# A minibinder on a plasmid pRiA4b Orf3-like domain

The surface covered by this binder consists of an exposed strand near the target's N terminus, a neighbouring patch of sheet and loops, and a helix near the C terminus. The target is a plasmid pRiA4b Orf3-like domain-containing protein from Bacteroidota, and the sequence may represent only one domain. All structures and binding outcomes here are computed, with no experiment behind them.

Target: MPLWTLKGHTPKALGIKVFKKNDGAPYATPDHSSKKTRKNKQPSSDKASIYQLRIQLQDVEPPIWRCILVPSDIELEDLNKVIQTSMGWTNSHLHEFSNGKNAYVPSWELEDDLCDPGNSIAYEGLCLHQFLKRKNDLLRYEYDYGDSWEHLVVLEDIQPHRDGVILPVCIDGARHCPPEDCGGAFAYMNMLNVLKKPKHPEYKHIKSWLGGPFDAEAFDLYEVNDLLQQPNFGLLEWED

Starting binder: MKRILEMDIDNKKRTITFIAEDEEGIEEIVLKRVNPGQLVMHVGLKTDFVDKVNIYQNENGEPVVEVFLLD

Backbone model:
């Protein structure tokens, strides 16, 4: 929509009003619609709340981040997949969540001795609200123990359950995730620096390794959300 | 009602951004389409689901944007 401002004229005022469903209409209230919801029982807290999460990749500047809405009872197994798809990762490496005391990993990582057994706990059946309870609580997420992609998962806000909304959903974000296997945050930052200098001795090698154009600023919210609505959150199933 | 000082439409991001003013100050309001048929409204860190948006002229012929939230 075009802006209202016109040269040589006094612009007309433009206003915005925000209405909540239960604020009452701007008209007289019809008696028929004022009938009770018939919910004078216990609070409806048995339905999952909506958690607003900020997921921020560490050690990369400017920040690579996502903001997503998930049910508070999302299992950690599914949260891993939502993070993977939202960031643009491929779920092709090991991962863990951490609350500072313990690492929470898939049971097969423990069974196959692929993690530190001293502080690692199988996470099957564990839900996010067991780890994040109040605004600003955080959980650490590491993807690829070789490249060590560390993320913070921060609970930014909590909303009550709402019918008719699509979850999970990405609501904001910035920048492309680093390419898989690029060597971690330091190597990635060096790669970005080289890509700014077409005459750099490593420029051609890095362009060849990437296999095509790479835009570090690219982020397509709609594409992420399309994938999040697919089976397995749009991730490929990995076979042994 | 908040007075709109600036409005910016970004078709690639599917957003309309308002800079709006009332007695309490100036704030940024962002309407964003996140899925087919699903709009959200950002004000700072707060995100609300949007039911519908109406645009009309008031009795003085001034345009008004009405945002109806799900709640």
């Amino acid at each position: 929509m075009p802006l209202w401002t016109l040269k040589g004229h006094t612009p007309k005022a433009l206003g915005i009003k925000v209405f909540k469903k239960n604020d009452g209409a701007p008209y007289a209230t019809p008696d028929h619609s004022s009938k009770k919801t018939r919910k004078n029982k216990q609070p409806s807290s048995d339905k999952a709340s909506i958690y607003q999460l900020r997921i921020q990749l560490q050690d990369v500047e400017p920040p690579i981040w996502r903001c997503i809405l998930v049910p508070s009872d999302i299992e950690l197994e599914d949260l891993n997949k939502v993070i993977q798809t939202s960031m643009g990762w491929t779920n092709s490496h090991l991962h863990e969540f951490s609350n500072g005391k313990n690492a929470y990993v898939p049971s097969w990582e423990l069974e196959d001795d692929l993690c530190d057994p001293g502080n690692s706990i199988a996470y099957e059946g564990l839900c996010l609200h067991q780890f994040l309870k109040r605004k600003n609580d955080l959980l650490r997420y590491e993807y690829d123990y070789g490249d060590s992609w560390e993320h913070l998962v921060v609970l930014e806000d909590i909303q009550p359950h709402r019918d008719g909304v699509i979850l999970p959903v990405c609501i904001d974000g910035a920048r492309h995730c680093p390419p898989e296997d690029c060597g971690g945050a330091f190597a990635y930052m060096n790669m970005l620096n080289v890509l700014k200098k077409p005459k750099h001795p490593e420029y051609k090698h890095i362009k060849s390794w990437l296999g095509g154009p790479f835009d570090a600023e690219a982020f397509d919210l709609y594409e992420v959300n399309d994938l999040l609505q697919q089976p397995n959150f749009g991730l490929l199933e990995w076979e042994d | 009602m908040k007075r709109i000082l600036e409005m910016d439409i970004d078709n690639k991001k599917r957003t309309i951004t308002f800079i709006a003013e009332d007695e309490e100050g100036i704030e940024e309001i962002v309407l964003k389409r996140v899925n087919p048929g699903q709009l959200v409204m950002h004000v700072g860190l707060k995100t609300d689901f949007v039911d519908k948006v109406n645009i009309y002229q008031n009795e003085n012929g001034e345009p008004v944007v009405e945002v109806f939230l799900l709640d």

The binder's first and sixth strands form backbone hydrogen bonds along the target's Leu14 to Phe19. Its middle strands cover the target's Ile166 to Asp172 and reach the helix bearing Leu221 and Tyr222. Each mutant is made from, and compared with, the baseline: the best design so far.

## 1. Position 42

The histidine 42 to arginine mutation boosts predicted affinity for the target. The binder's His42 rests against the target's Ile171 and hydrogen-bonds to its backbone. Arg42 gives up that bond, keeps the nonpolar contact and forms a salt bridge with the target's Asp172. A longer, reliably positive side chain probably suits this pairing of hydrophobic and acidic neighbours. This mutant becomes the baseline.

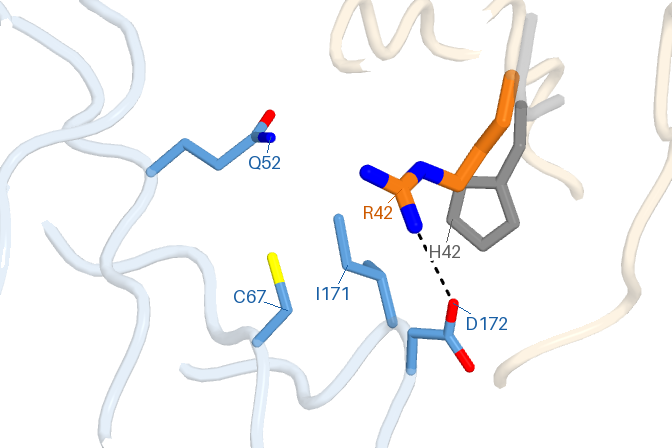
Histidine 42 to arginine near the target's Ile171 and Asp172, with the old side chain gray, the new one orange and target residues blue. These views use one predicted model apiece and draw its polar contacts as dashes; the discussion ignores those that don't recur across predictions.

## 2. Positions 12, 20, 32 and 48

A mutant combining lysine 12 to glutamate, alanine 20 to valine, lysine 32 to glutamate and aspartate 48 to glycine is predicted to perform on a par with the baseline. The binder's Glu32 still touches the target's Leu221 but loses the salt bridge to Asp172 and the hydrogen bond to the Ile171 backbone. The binder's Arg42 picks up a bond to that backbone, perhaps compensating. The other edited positions make little or no contact. The baseline stays.

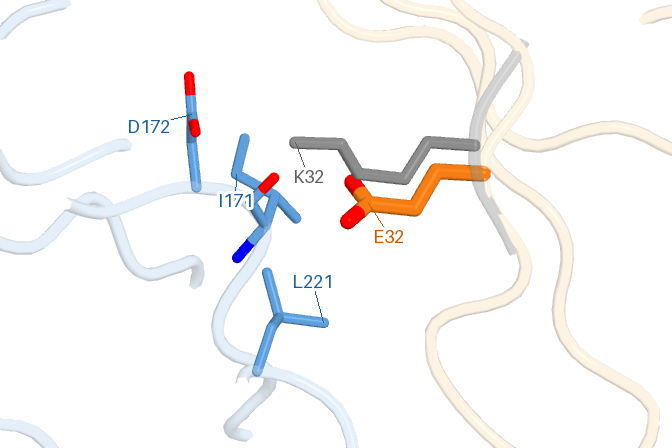
Lysine 32 to glutamate, with the target's Ile171, Asp172 and Leu221.

## 3. Positions 31 and 45

Leucine 31 becomes valine and leucine 45 becomes lysine. The computed outcome for binding is no appreciable change. Neither residue at binder position 31 engages the target consistently. Lys45 adds contact with the target's Glu156 and retains the hydrogen bond to Gln52, which comes from the binder's backbone and needs no particular side chain. Neither edit is kept.

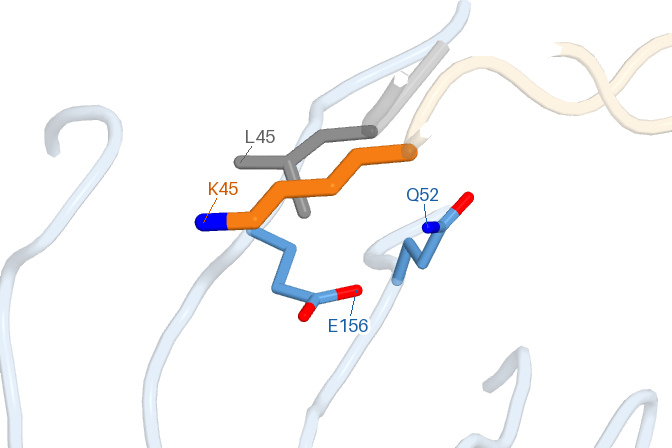
Leucine 45 to lysine, beside the target's Gln52 and Glu156.

## 4. Position 18

Consider phenylalanine 18 to glutamate. Predicted affinity is sharply lowered, and the binder can no longer be placed reliably. Its Phe18 lies against the target's Ile16, as do its Ile4, Ile29, Val65 and Val67. Burying a carboxylate in this hydrophobic cluster would be costly and might also disturb the binder's fold. Phe18 stays.

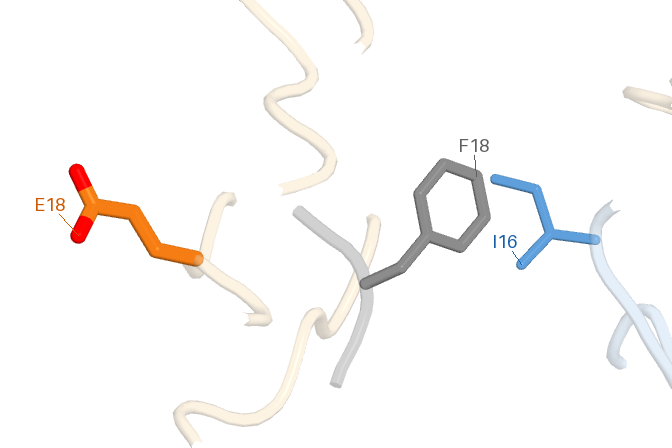
Phenylalanine 18 to glutamate, overlaid on the baseline pose beside the target's Ile16.

## 5. Positions 32, 39, 52 and 63

Together, lysine 32 to arginine, leucine 39 to isoleucine, lysine 52 to glutamate and proline 63 to threonine boost predicted affinity. The binder's Arg32 preserves the salt bridge to the target's Asp172 and the contact with Leu221, though not the bond to the Ile171 backbone. Where the binder's Pro63 only grazes the target, Thr63 makes a backbone hydrogen bond with the target's Lys12. Threonine has the amide hydrogen that proline lacks, which may favor strand pairing. Binder positions 39 and 52 stay clear of the interface. No edit can be credited alone, and all four enter the baseline.

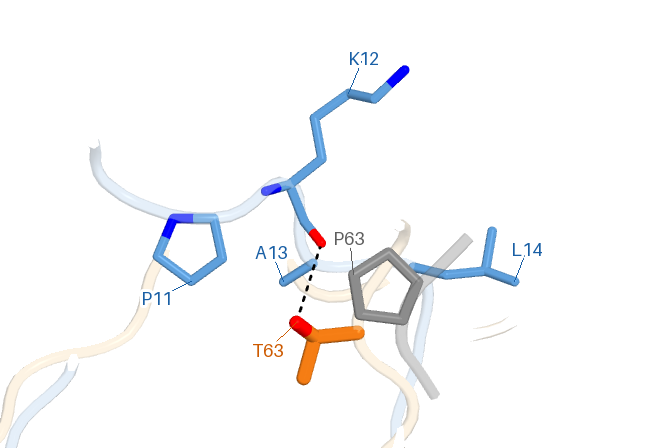
Proline 63 to threonine, alongside the target's Pro11 to Leu14.

## 6. Positions 42 and 63

With arginine 42 to proline and threonine 63 to proline, the binder is predicted to perform far worse than the baseline, and no dependable complex emerges. The edits remove the side chain that bridges to the target's Asp172 and put prolines in two binder strands. Earlier designs accommodate Pro63, so Pro42 is the likelier cause, although it is not tested alone. Both are discarded.

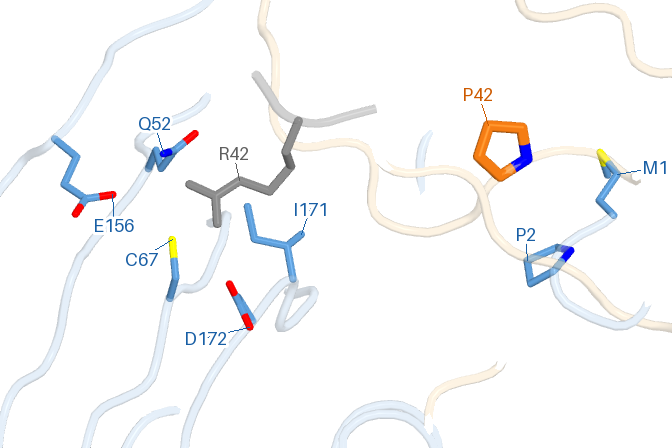
Arginine 42 to proline, overlaid on the baseline pose near the target's Gln52, Ile171 and Asp172.

## 7. Position 71

A change is made at the binder's C terminus: aspartate 71 to leucine. Modelled binding is essentially unchanged. A hydrogen bond from the binder's backbone to the target's Arg162 gives way to contact with the target's Lys21. A chain end can probably trade such interactions cheaply. Asp71 is retained.

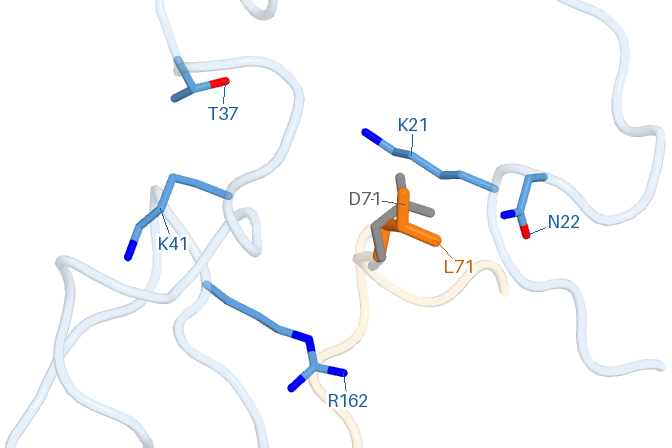
Aspartate 71 to leucine, with the target's Lys21, Asn22 and Arg162.

## 8. Positions 4, 11, 68 and 71

Consider isoleucine 4 to valine, asparagine 11 to leucine, phenylalanine 68 to asparagine and aspartate 71 to threonine. Predicted affinity falls steeply, and the binder shifts on the target. Its Val4 loses isoleucine's backbone bond to the target's Leu14 and contacts with Gly15 and Ile16. The binder's Asn68 leaves the target's Phe19, while its Leu11 and Thr71 merely brush the surface. Weakening both strands that flank the target's strand is a plausible cause, but the edits cannot be separated. None is kept.

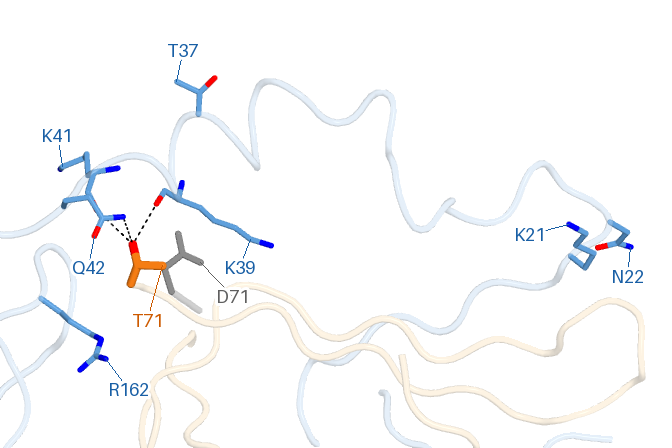
Aspartate 71 to threonine, near the target's Lys21, Asn22 and Arg162.

## 9. Position 47

The threonine 47 to isoleucine mutation compromises predicted affinity. The binder's Thr47 hydrogen-bonds to the target's Gln52, touches Ile171 and bonds through its backbone to Gln159. Ile47 preserves the latter interactions but has no hydroxyl for Gln52, and the binder's Arg42 loses contact with Ile171. Extra hydrophobic bulk apparently cannot replace the polar bond. Thr47 stays.

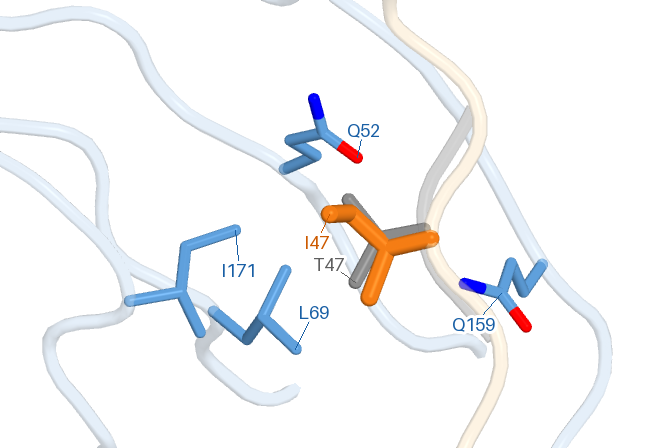
Threonine 47 to isoleucine, among the target's Gln52, Leu69, Gln159 and Ile171.

## 10. Position 62

The glutamate 62 to leucine form is expected to bind about as well as the baseline. Contact moves from the target's Lys12 to its Leu14. Each partner suits the respective side chain, so the exchange may be an even one. The edit is not adopted.

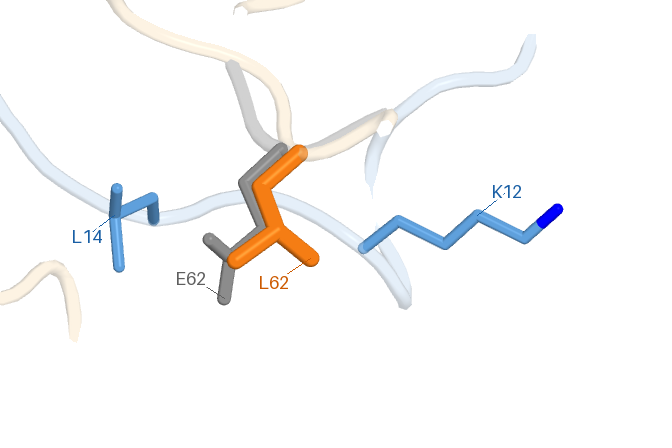
Glutamate 62 to leucine, with the target's Lys12 and Leu14.

## 11. Position 47

Threonine 47 is changed to serine. The predicted outcome is a large decline, with no trustworthy placement of the binder. Serine keeps a hydroxyl but lacks the methyl group, which may nestle against the target's Ile171 and orient the hydroxyl toward Gln52. Serine also favors strands less. Taken with the isoleucine mutant, this suggests that the site needs both threonine's branched shape and its polarity. The baseline stands.

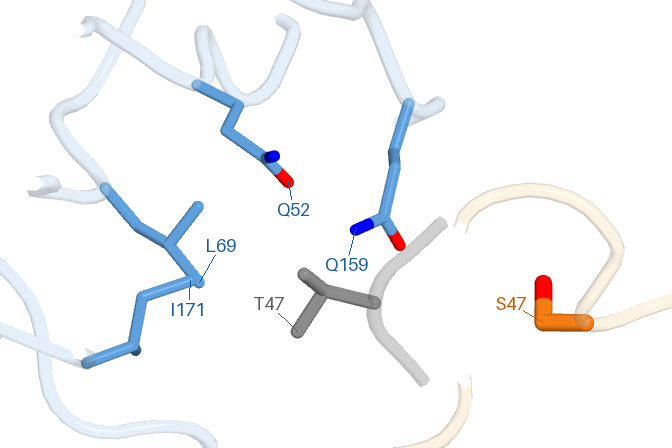
Threonine 47 to serine, overlaid on the baseline pose among the target's Gln52, Leu69, Gln159 and Ile171.

## 12. Position 67

Consider valine 67 to tyrosine. Computed affinity is greatly lowered, and the binder docks differently. Its Val67 fits against the target's Ile16 and Val18 while pairing backbones with Lys17 and Phe19. Tyr67 holds no lasting contact. The ring is probably too large for a space bounded by closely paired strands. Val67 stays.

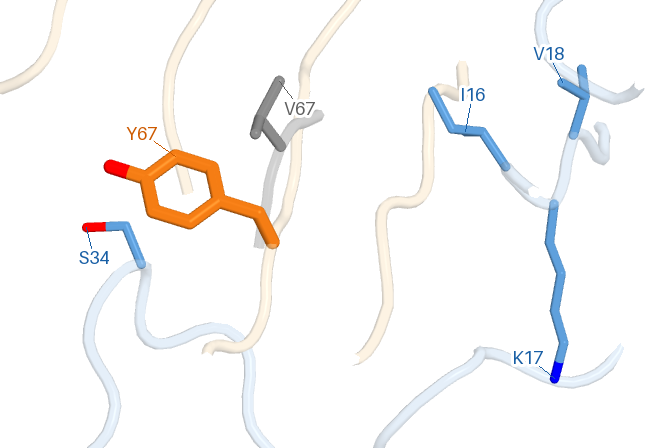
Valine 67 to tyrosine, with the target's Ile16, Lys17 and Val18.

## 13. Position 49

The phenylalanine 49 to glutamine mutation severely compromises predicted affinity, leaving the binding mode uncertain. The binder's Phe49 sits among the target's Ile50, Leu69, Arg162 and Val165. A flexible, polar amide is presumably a poor substitute for a broad ring in this largely hydrophobic site. The edit is dropped.

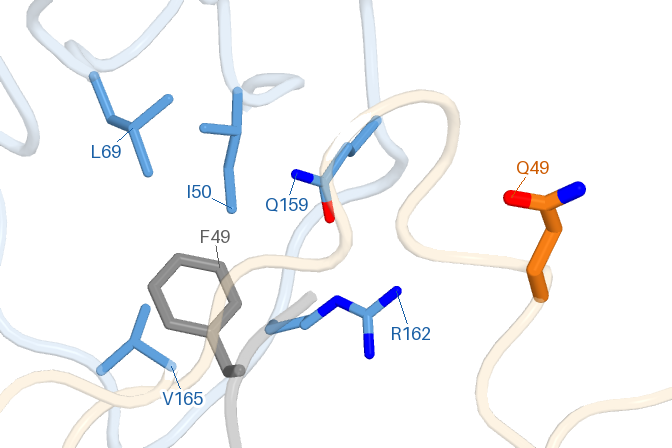
Phenylalanine 49 to glutamine, overlaid on the baseline pose among the target's Ile50, Leu69, Arg162 and Val165.

## 14. Positions 33 and 47

The form with arginine 33 to glutamine and threonine 47 to leucine performs far worse than the baseline in the prediction. The binder's Gln33 trades a hydrogen bond to the target's Tyr222 for one to Trp4. Its Leu47 reaches the target's Leu69 but cannot bond to Gln52, and its Leu45 loses hold of Gln52 too. The binder's Lys46 also approaches the like-charged target Lys20. This fits a preference for threonine, though Gln33 may contribute. Neither edit is kept.

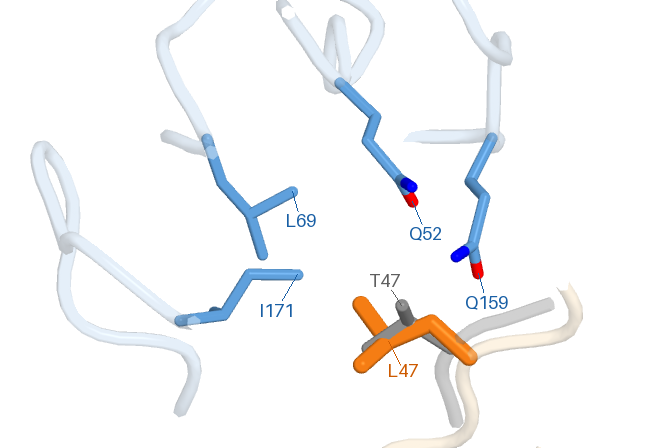
Threonine 47 to leucine, among the target's Gln52, Leu69, Gln159 and Ile171.

## 15. Positions 14, 16, 32 and 46

The binder receives arginine 14 to lysine, isoleucine 16 to tryptophan, arginine 32 to tyrosine and lysine 46 to methionine. The modelled outcome is a decline. Its Tyr32 replaces the salt bridge to the target's Asp172 with a hydrogen bond, and its Trp16 meets the target's Leu3 instead of Trp4. The binder's Lys14 stays on the target's Tyr222, while its Met46 touches the target's Arg38. Since the mutant with Glu32 loses the same bridge without penalty, these contacts do not clearly explain the decline. The baseline is unchanged.

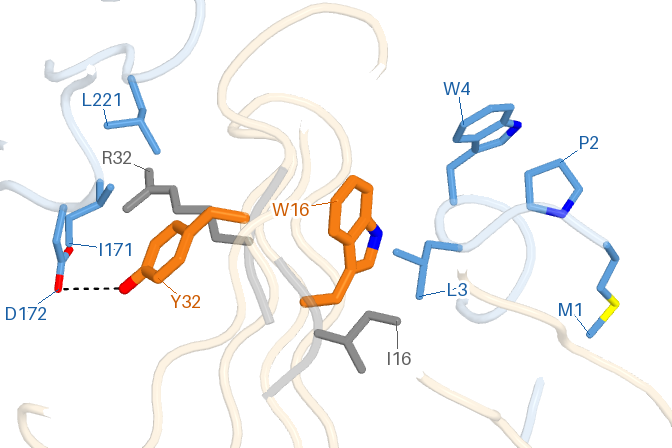
Arginine 32 to tyrosine and isoleucine 16 to tryptophan, with the target's Leu3, Trp4, Asp172 and Leu221.

## 16. Positions 11 and 37

Consider asparagine 11 to glutamate with glycine 37 to glutamate. Predicted affinity is raised. The binder's Asn11 only skims the target, whereas Glu11 lies against the target's Trp4 and forms a salt bridge with Lys7. The binder's Glu37 reaches the target's Ile166, which its Asn35 releases along with Gln229. Other binder residues gain contacts on the target's N-terminal helix. A firmer grip there may explain the gain, but neither edit is isolated. Both join the baseline.

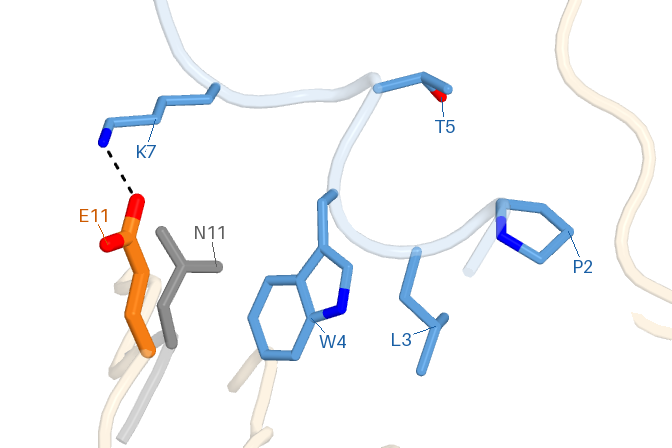
Asparagine 11 to glutamate, beside the target's Trp4 and Lys7.

## 17. Positions 15, 34, 65 and 71

Together, threonine 15 to isoleucine, valine 34 to asparagine, valine 65 to glutamine and aspartate 71 to tyrosine badly compromise predicted affinity, and no convincing complex is found. In the baseline, the binder's Val34 touches the target's Val169, Ile171 and Leu221, and its Val65 touches Leu6 and Ile16. Polar amides at these hydrophobic sites are likelier culprits than the edits at the binder's peripheral Thr15 and Asp71, though none is tested alone. All are discarded.

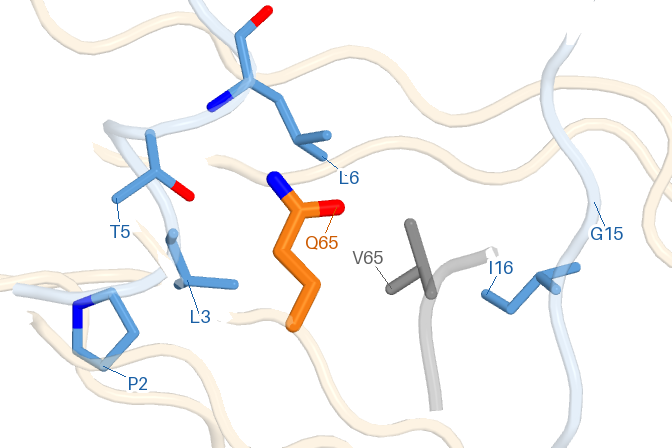
Valine 65 to glutamine, overlaid on the baseline pose near the target's Leu6, Gly15 and Ile16.

## What the target asks of a binder

The best design is mutant 16, which differs from the start by Glu11, Arg32, Glu37, Ile39, Arg42, Glu52 and Thr63. It is predicted to bind far better than the starting binder, with a confidently modelled interface.

Final binder: MKRILEMDIDEKKRTITFIAEDEEGIEEIVLRRVNPEQIVMRVGLKTDFVDEVNIYQNENGETVVEVFLLD

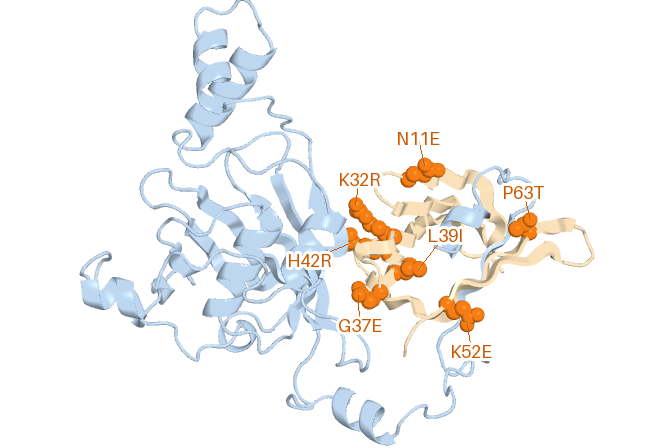
The final complex, with the target pale blue, the binder pale orange and side chains that differ from the start as orange spheres.

The predictions favor a binder that pairs backbones with the target's Ala13 to Lys21 and surrounds its Ile16 with hydrophobic side chains. Single edits support keeping the binder's aromatic Phe18 and compact Val67, while Ile4 and Val65 have support only from combined edits.

On the adjoining patch, they favor the binder's Phe49 against the target's Leu69 and Val165, its Thr47 between Gln52 and Ile171, and its Arg42 reaching Asp172. A nonpolar residue at binder position 34 also looks suitable. The binder's Arg32, Thr63, Glu11 and Glu37 belong to improved combinations, with their individual shares unknown. Positions 62 and 71 accept leucine without predicted gain or loss.

The predictions argue against charged or polar replacements at the hydrophobic sites, a large ring at binder position 67, either trimming or enlarging Thr47, and probably proline at position 42.